The target is a metal-binding protein from Hyphomicrobiales, and the sequence used here may be one domain of it.

Target sequence: MPLITRRAFATQASAAALVALGGVSAAWSLPAAGRPTVTMHKDPSCGCCTGWARHLERAGFTVRSVDSADMIAVKARLGVPEPLQSCHTAEVAGYVVEGHVPVSAIERLLAEAPNATGLAAPGMPIGSPGMEGGPPEVYEVVLFGAGGPRLYGRFRGSAPV

Its site is mostly loops, which offer exposed backbone for hydrogen bonds. Hydrophobic side chains such as Met71, Met124, Ile126 and Met131 share the surface with the acidic Asp43, Glu132 and Glu137.

We begin with this 92-residue helical minibinder: QRRRIRRIERLYRQIKRELDKLVRESGNPDKQRTADNFLDQLNSFYRFRIFRPKSIRRLLDGSFDLDDPRQRRRVRRIERLYDRFFREVRKL

Modelled complex:
């Protein structure tokens, strides 16, 4: 009985096992590699901003927090209109994300890749991501840029309504 | 303007002390997140003039037990301090 033939089949079976191991590694690695870094500009004392960042991190984003002494200048530089402003301003994949925008809205933004400046959740709506701890309100997320703001979705907490 | 800034800072500290008492009176330490969110909204308005959300007053009324007279009195006190804080900030 040629030992070479048996070793060749065992090698092919070992390759199938390597594919199974590679599948597990690929499943956990690919989502992280496919998600852009979120740069979050915030006032140093903003606690709810950190809460928002945690929601993004749980969804597989890397969040880089940048403390700024002059958030008004940050918002002006990034083109956030005054009526749309919130406590923090983020940048992701060339978009601006203003305030406590739900992860699902950010994921939709990145998938659709519209010709826009970004998304905003104006103010600090109770129950929005990072603003938990009270009765959730319904709030709007708007797409803003050329042509002015447009309704992108309505939310209660993190859930679309 | 410096005198008004000092008044705003005193009101903020007073609101924080009253919120700490309210959380203790509630008997539920998880309400600290509600208190912190309230303070973050005050600070955001003070620093950035972001308009007060219509829900800020509803945050306290909806998060604490207004059938408890102690909690109700504390909530009403915080709401009065908040109204003074808001008025002083608008004058900056």
């Amino acid at each position: 009985m040629p030992l070479i033939t048996r070793r060749a089949f065992a090698t092919q079976a070992s390759a199938a096992a390597l594919v199974a191991l590679g599948g597990v590694s690929a499943a956990w690695s690919l989502p992280a590699a496919g998600r852009p870094t979120v740069t979050m500009h915030k006032d140093p004392s903003c606690g709810c901003c950190t809460g928002w960042a945690r929601h993004l991190e749980r969804a597989g984003f890397t969040v880089r927090s940048v403390d700024s002494a002059d958030m008004i200048a940050v918002k002006a530089r990034l083109g956030v209109p005054e009526p749309l402003q919130s406590c923090h301003t983020a940048e992701v994949a060339g978009y601006v994300v203003e305030g406590h925008v739900p992860v699902s809205a950010i994921e939709r933004l990145l998938a659709e890749a519209p010709n826009a400046t970004g998304l905003a959740a104006p103010g600090m709506p109770i129950g929005s991501p990072g603003m938990e701890g009270g009765p959730p309100e319904v709030y709007e997320v708007v797409l803003f840029g050329a042509g002015g703001p447009r309704l992108y979705g309505r939310f209660r907490g993190s859930a679309p309504v | 303007q410096r005198r008004r800034i000092r008044r705003i800072e005193r009101l903020y500290r007073q609101i924080k002390r009253e919120l700490d008492k309210l959380v203790r009176e509630s008997g539920n330490p998880d309400k600290q997140r509600t208190a912190d969110n309230f303070l973050d909204q005050l600070n955001s308005f003070y620093r950035f003039r972001i308009f007060r959300p219509k829900s800020i007053r509803r945050l306290l009324d909806g998060s604490f037990d207004l059938d408890d007279p102690r909690q109700r009195r504390r909530v009403r006190r915080i709401e009065r301090l908040y109204d003074r804080f808001f008025r002083e900030v608008r004058k900056l």

All structures and binding effects described here come from computation, not from measurement. Each candidate carries substitutions in the binder and is compared with the baseline, the best design so far.

Q: Should we prioritize D40V when choosing which binders to make?

A: No, predicted binding falls sharply. Asp40, in the binder's second helix, rests against target Cys48 and hydrogen-bonds to its backbone. Valine's side chain cannot make that bond, a plausible reason why the candidate finds no reliable position on the target.

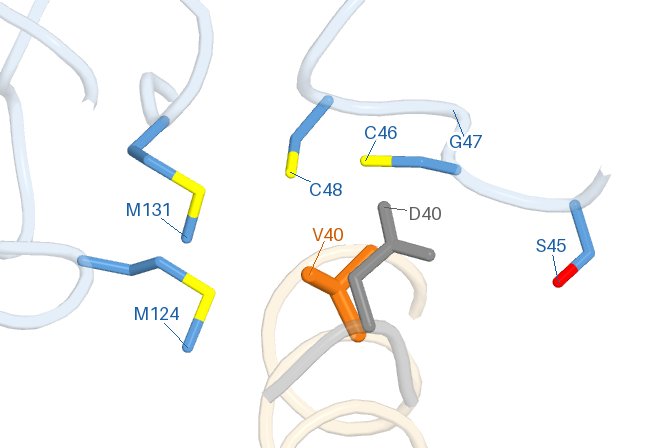
D40V near target Gly47, Cys48 and Met124, with the old side chain gray, the new one orange and target residues blue. Only one of the repeated predictions is pictured each time, with dashes for its possible hydrogen bonds; only those that persist from model to model count as bonds in the text.

Q: How does S44E/R47A/R58V stack up against the baseline?

A: Far behind it in predicted binding. In the baseline, Ser44 touches target Met124, Arg47 forms a salt bridge with target Asp43, and Arg58 in the third helix grazes target Pro135. The candidate has no dependable bound model. Removing two positive charges and adding a negative one may suit this acidic site poorly, but we cannot single out a substitution.

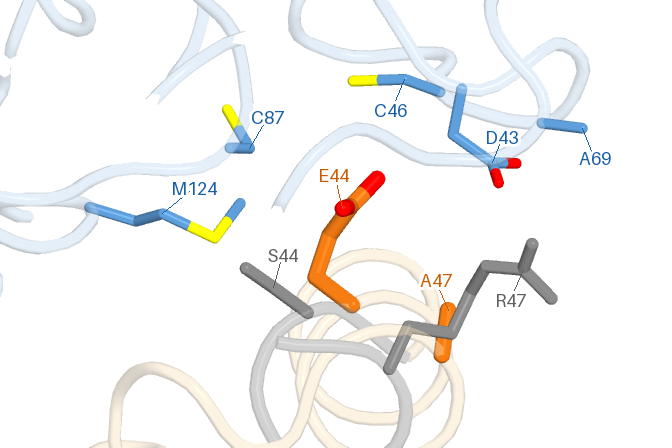
S44E/R47A with target Asp43, Cys46, Cys87 and Met124.

Q: Which better describes Q41Y, a stronger binder than the baseline or a weaker one?

A: A stronger binder, by prediction. Like glutamine, tyrosine at this second-helix position hydrogen-bonds to the target's Met124 backbone and lies against Met124 and Met131. Its ring probably gives the methionines a broader nonpolar surface. Binder Phe48, Arg52 and Ser55 also gain contact with target Cys87, Gly123 and Ile126, respectively. Q41Y joins the baseline.

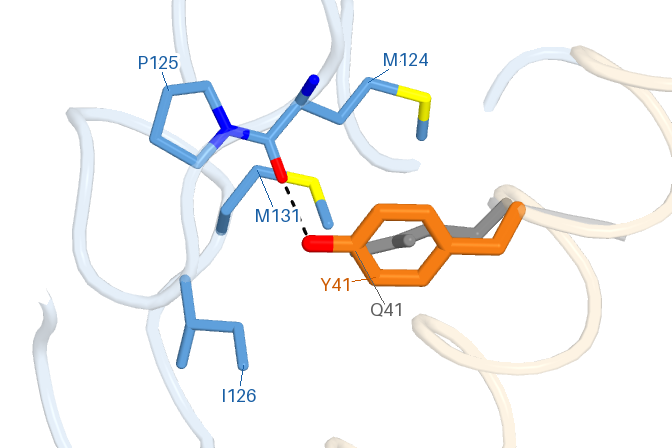
Q41Y with target Met124, Pro125, Ile126 and Met131.

Q: Does S55K cost us anything in binding?

A: No, predicted binding holds about steady. Ser55, in the third helix, touches target Ile126 and hydrogen-bonds to target Glu137. Lysine contacts both and makes a salt bridge with Glu137, but binder Arg52 loses its hold on target Pro122 and Gly123. The gains and losses may cancel, and Ser55 stays.

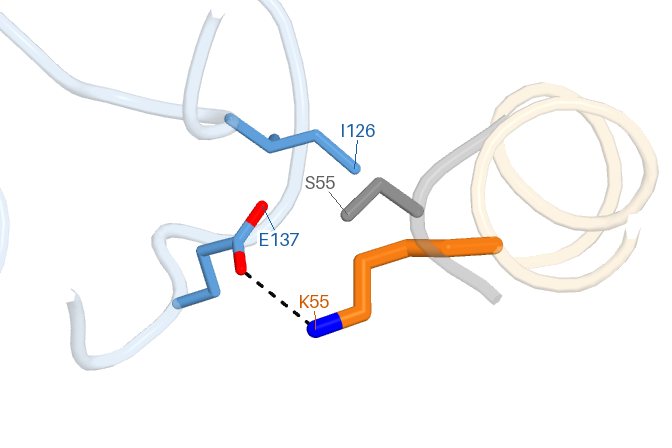
S55K with target Ile126 and Glu137.

Q: Does R33M/N37D/F48W represent an improvement in binding?

A: No, a large predicted regression, with no trustworthy placement on the target. All three positions lie in the second helix. In the baseline, Arg33 pairs with target Glu132, Asn37 hydrogen-bonds to the backbone of target Met131 and Glu132, and Phe48 nestles among target Met71, Ile72, Lys75 and Cys87. Aspartate lacks asparagine's hydrogen-bond donor and tryptophan may be too bulky, though their effects cannot be separated here.

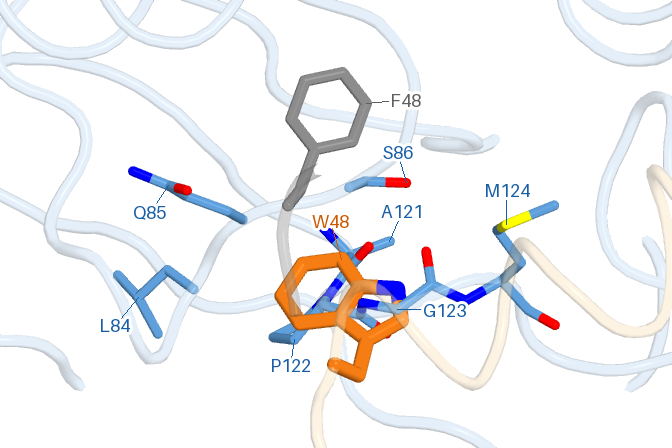
F48W, laid onto the earlier design's pose, with target Gln85, Ser86, Pro122 and Met124.

Q: Would R58W bind the target any differently from the baseline?

A: Yes, much more weakly in the prediction. Arg58 hydrogen-bonds to the backbone of target Pro135. Tryptophan gives up that bond and leans on target Pro135 and Glu137. A flexible, positive side chain seems to suit this acidic stretch better than a large ring.

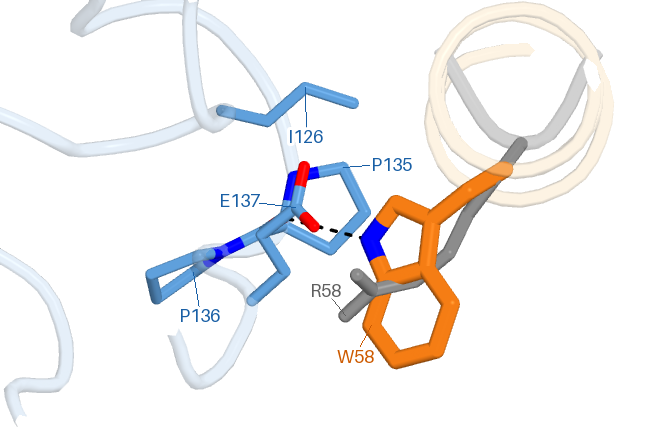
R58W with target Ile126, Pro135, Pro136 and Glu137.

Q: Does R58M deserve priority among the binders we might make?

A: No, predicted binding falls. Methionine only brushes target Pro135 and loses the backbone bond, while binder Ile50 and Arg52 lose contact with target Gly123. With two different hydrophobic replacements falling short, arginine's charged, hydrogen-bonding tip probably matters. Arg58 stays.

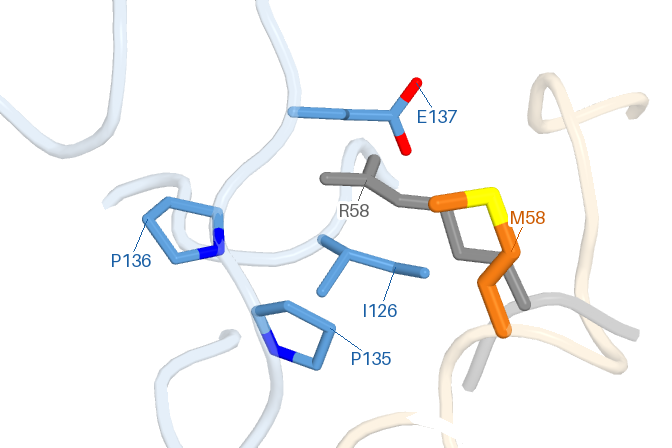
R58M with target Ile126, Pro135, Pro136 and Glu137.

Q: Where does S55D/Y82L/R87K stand against the baseline?

A: Far behind it in computed binding. Asp55 puts a negative charge beside target Glu137, where serine offers a hydrogen bond, and binder Phe48 loses contact with target Cys87. Positions 82 and 87, in the binder's fourth helix, make no lasting target contact before or after. Charge repulsion is the likeliest explanation, although an effect of Y82L on the fold remains possible.

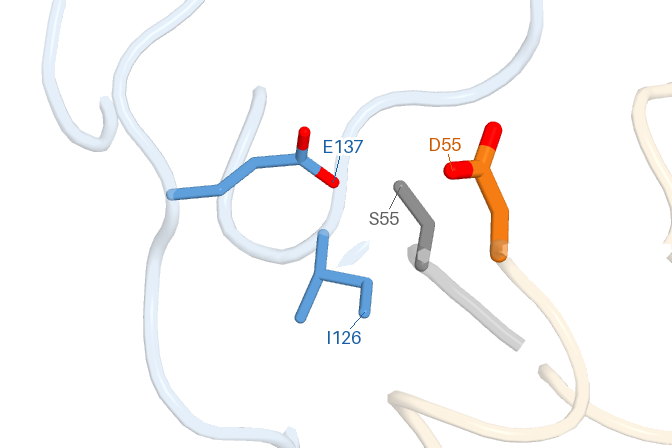
S55D with target Ile126 and Glu137.

Q: Is Y41N/R47K/G62W a stronger binder than the baseline, or a weaker one?

A: A much weaker one, as modelled. Asn41 still touches target Met124 but loses tyrosine's backbone bond and its contact with target Met131. Lys47 keeps the salt bridge to target Asp43 without arginine's packing. In the third helix, Trp62 reaches target Ile126 and Pro135, where glycine scarcely meets Pro135. That added surface apparently cannot offset the losses, and it may carry a cost of its own.

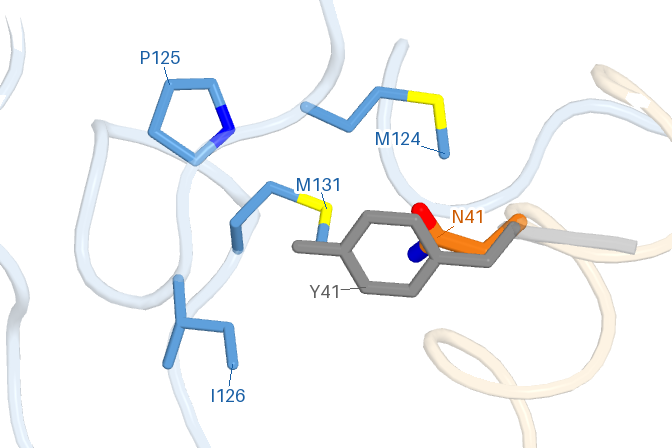
Y41N with target Met124, Pro125, Ile126 and Met131.

Q: Is there any cost in binding with L59I?

A: Yes, predicted binding drops. Both side chains sit against target Ile126 from the third helix, and the small shifts around target Gly133 do not explain the result. Isoleucine branches closer to the backbone, which may fit this helical position less well. Leu59 stays.

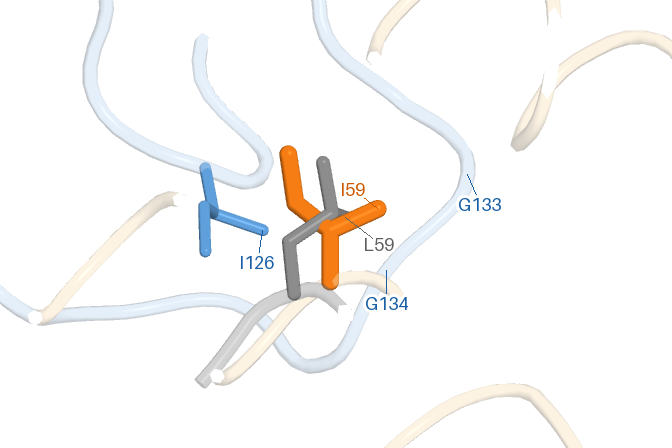
L59I with target Ile126, Gly133 and Gly134.

Q: Is R33Q/S44A/F45E an improvement in binding?

A: Yes, a predicted improvement. Gln33 gives up the salt bridge to target Glu132 but keeps the bond to its backbone and the contacts with target Glu132 and Gly133. Ala44 touches target Met124 as serine does, and neither Phe45 nor Glu45, next along the helix, steadily contacts the target. Alanine favors helices and may suit a methionine neighbor, but the contacts do not reveal the source of the gain. All three substitutions join Q41Y in the baseline.

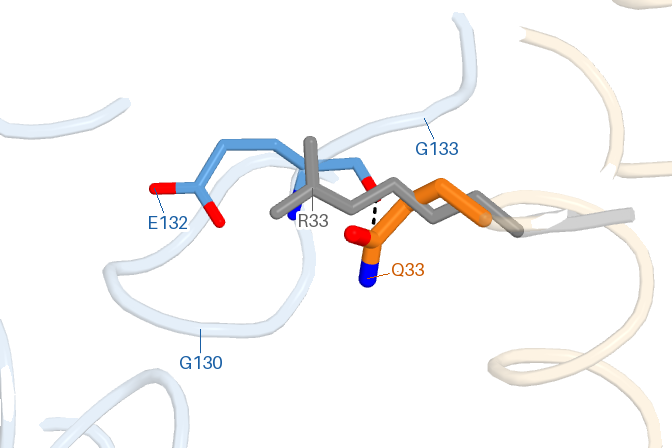
R33Q with target Gly130, Glu132 and Gly133.

Q: Would Y41V/S55H/G62Y change how the binder holds the target?

A: Yes, it is predicted to hold far more weakly. Val41 retains contact with target Met124 but loses the backbone bond and no longer reaches target Met131. His55 hydrogen-bonds to target Glu137 and Tyr62 rests on target Pro135, where the baseline's residues make only glancing contact. Again a shorter residue at position 41 accompanies a large loss, which suggests that Tyr41 matters without isolating it.

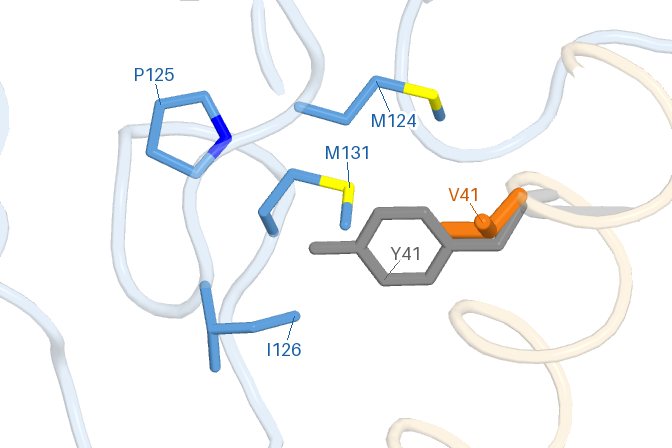
Y41V with target Met124, Pro125, Ile126 and Met131.

Q: Should F48L be a priority when we choose what to make?

A: Yes, predicted binding rises. Leucine contacts target Met71 and Cys87 just as phenylalanine does. Binder Ile50 gains contact with target Gln85 and Arg58 with target Ile126, while Arg47 loses its packing against target Asp43 but keeps the salt bridge. The smaller hydrophobic side chain may let its neighbors settle closer. F48L joins the baseline.

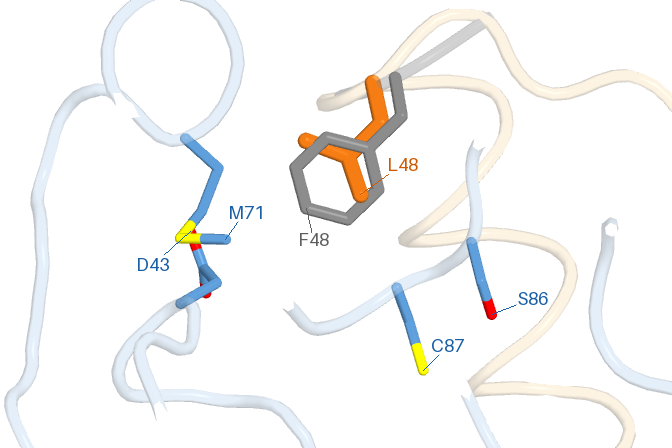
F48L with target Asp43, Met71, Ser86 and Cys87.

Q: How does D40I/R52W/G62W compare with the baseline?

A: It is far behind in modelled binding. Ile40 still touches target Cys48 but loses aspartate's bonds to the backbone of target Gly47 and Cys48. Trp52, in a binder loop, now lies against target Ser86, Gly123 and Met124, and Trp62 against target Glu137, both replacing faint contacts. The binder shifts, and its Thr34 loses a bond to the target's Gly133 backbone. The missing Asp40 bonds echo D40V, though the two bulky rings may also contribute.

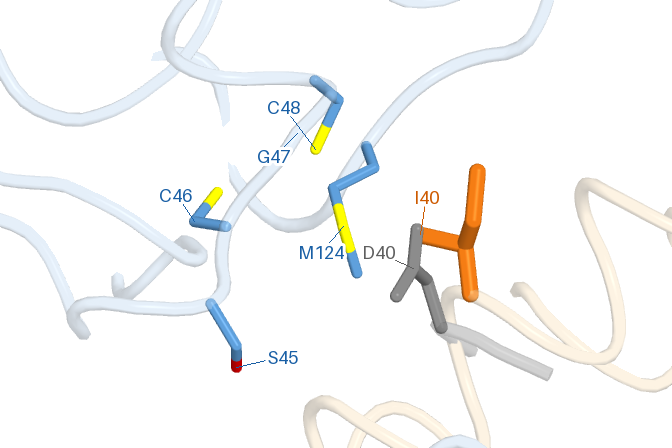
D40I with target Ser45, Cys46, Gly47 and Cys48.

Q: Which describes R87K better, stronger than the baseline or weaker?

A: Neither, as its predicted binding is about equivalent. Arginine and lysine are both positive, and neither keeps contact with the target from this fourth-helix position. Binder Arg58 loses its bond and packing with target Pro135 in this model, so that bond alone may not explain the value of Arg58. The baseline keeps Arg87.

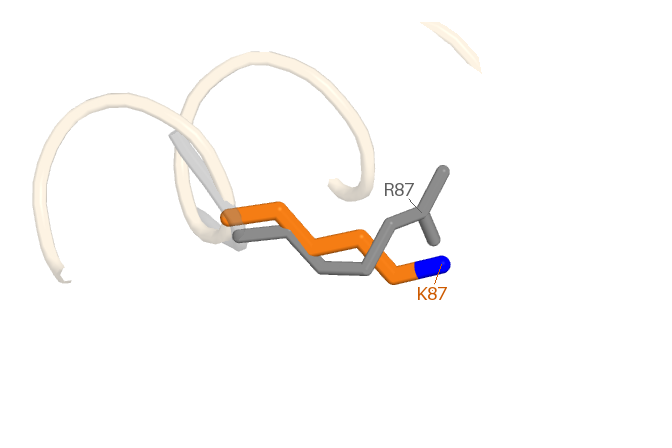
R87K, with no target residue close enough to be drawn.

The best design overall carries R33Q/Q41Y/S44A/F45E/F48L and is predicted to bind far better than the starting design.

Final sequence: QRRRIRRIERLYRQIKRELDKLVRESGNPDKQQTADNFLDYLNAEYRLRIFRPKSIRRLLDGSFDLDDPRQRRRVRRIERLYDRFFREVRKL

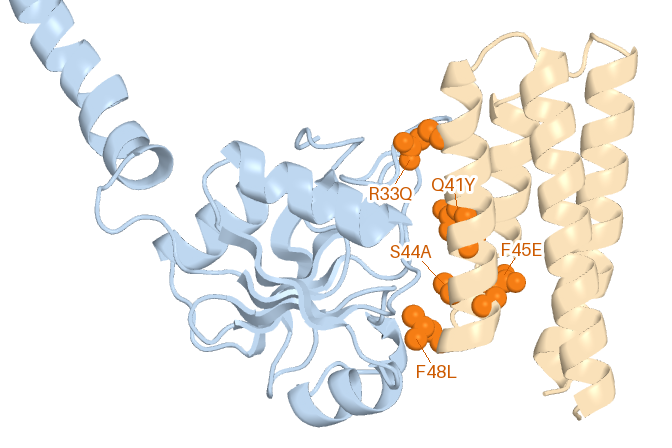
The final complex, with the target pale blue, the binder pale orange and side chains that differ from the start as orange spheres.

For this target, the predictions favor a second helix that hydrogen-bonds to exposed backbone while covering methionines. On the binder, that means aspartate at 40 for the backbone of target Gly47 and Cys48, tyrosine at 41 for target Met124 and Met131, and a medium-sized hydrophobic residue, leucine, at 48 for target Met71 and Cys87. Gln33 and Asn37 along the target's Met131 to Gly133 loop, a small Ala44, and Arg47 opposite target Asp43 complete that face, although these positions are only tested in combinations. In the third helix, the predictions favor Arg58 near target Pro135 and Leu59 against target Ile126, with either serine or lysine at 55.

They disfavor hydrophobic replacements at binder positions 40 and 58 and isoleucine at 59. With less certainty, because the substitutions come in groups, they also argue against short side chains at 41, negative charges at 37, 44 and 55, and oversized rings at 48, 52 and 62.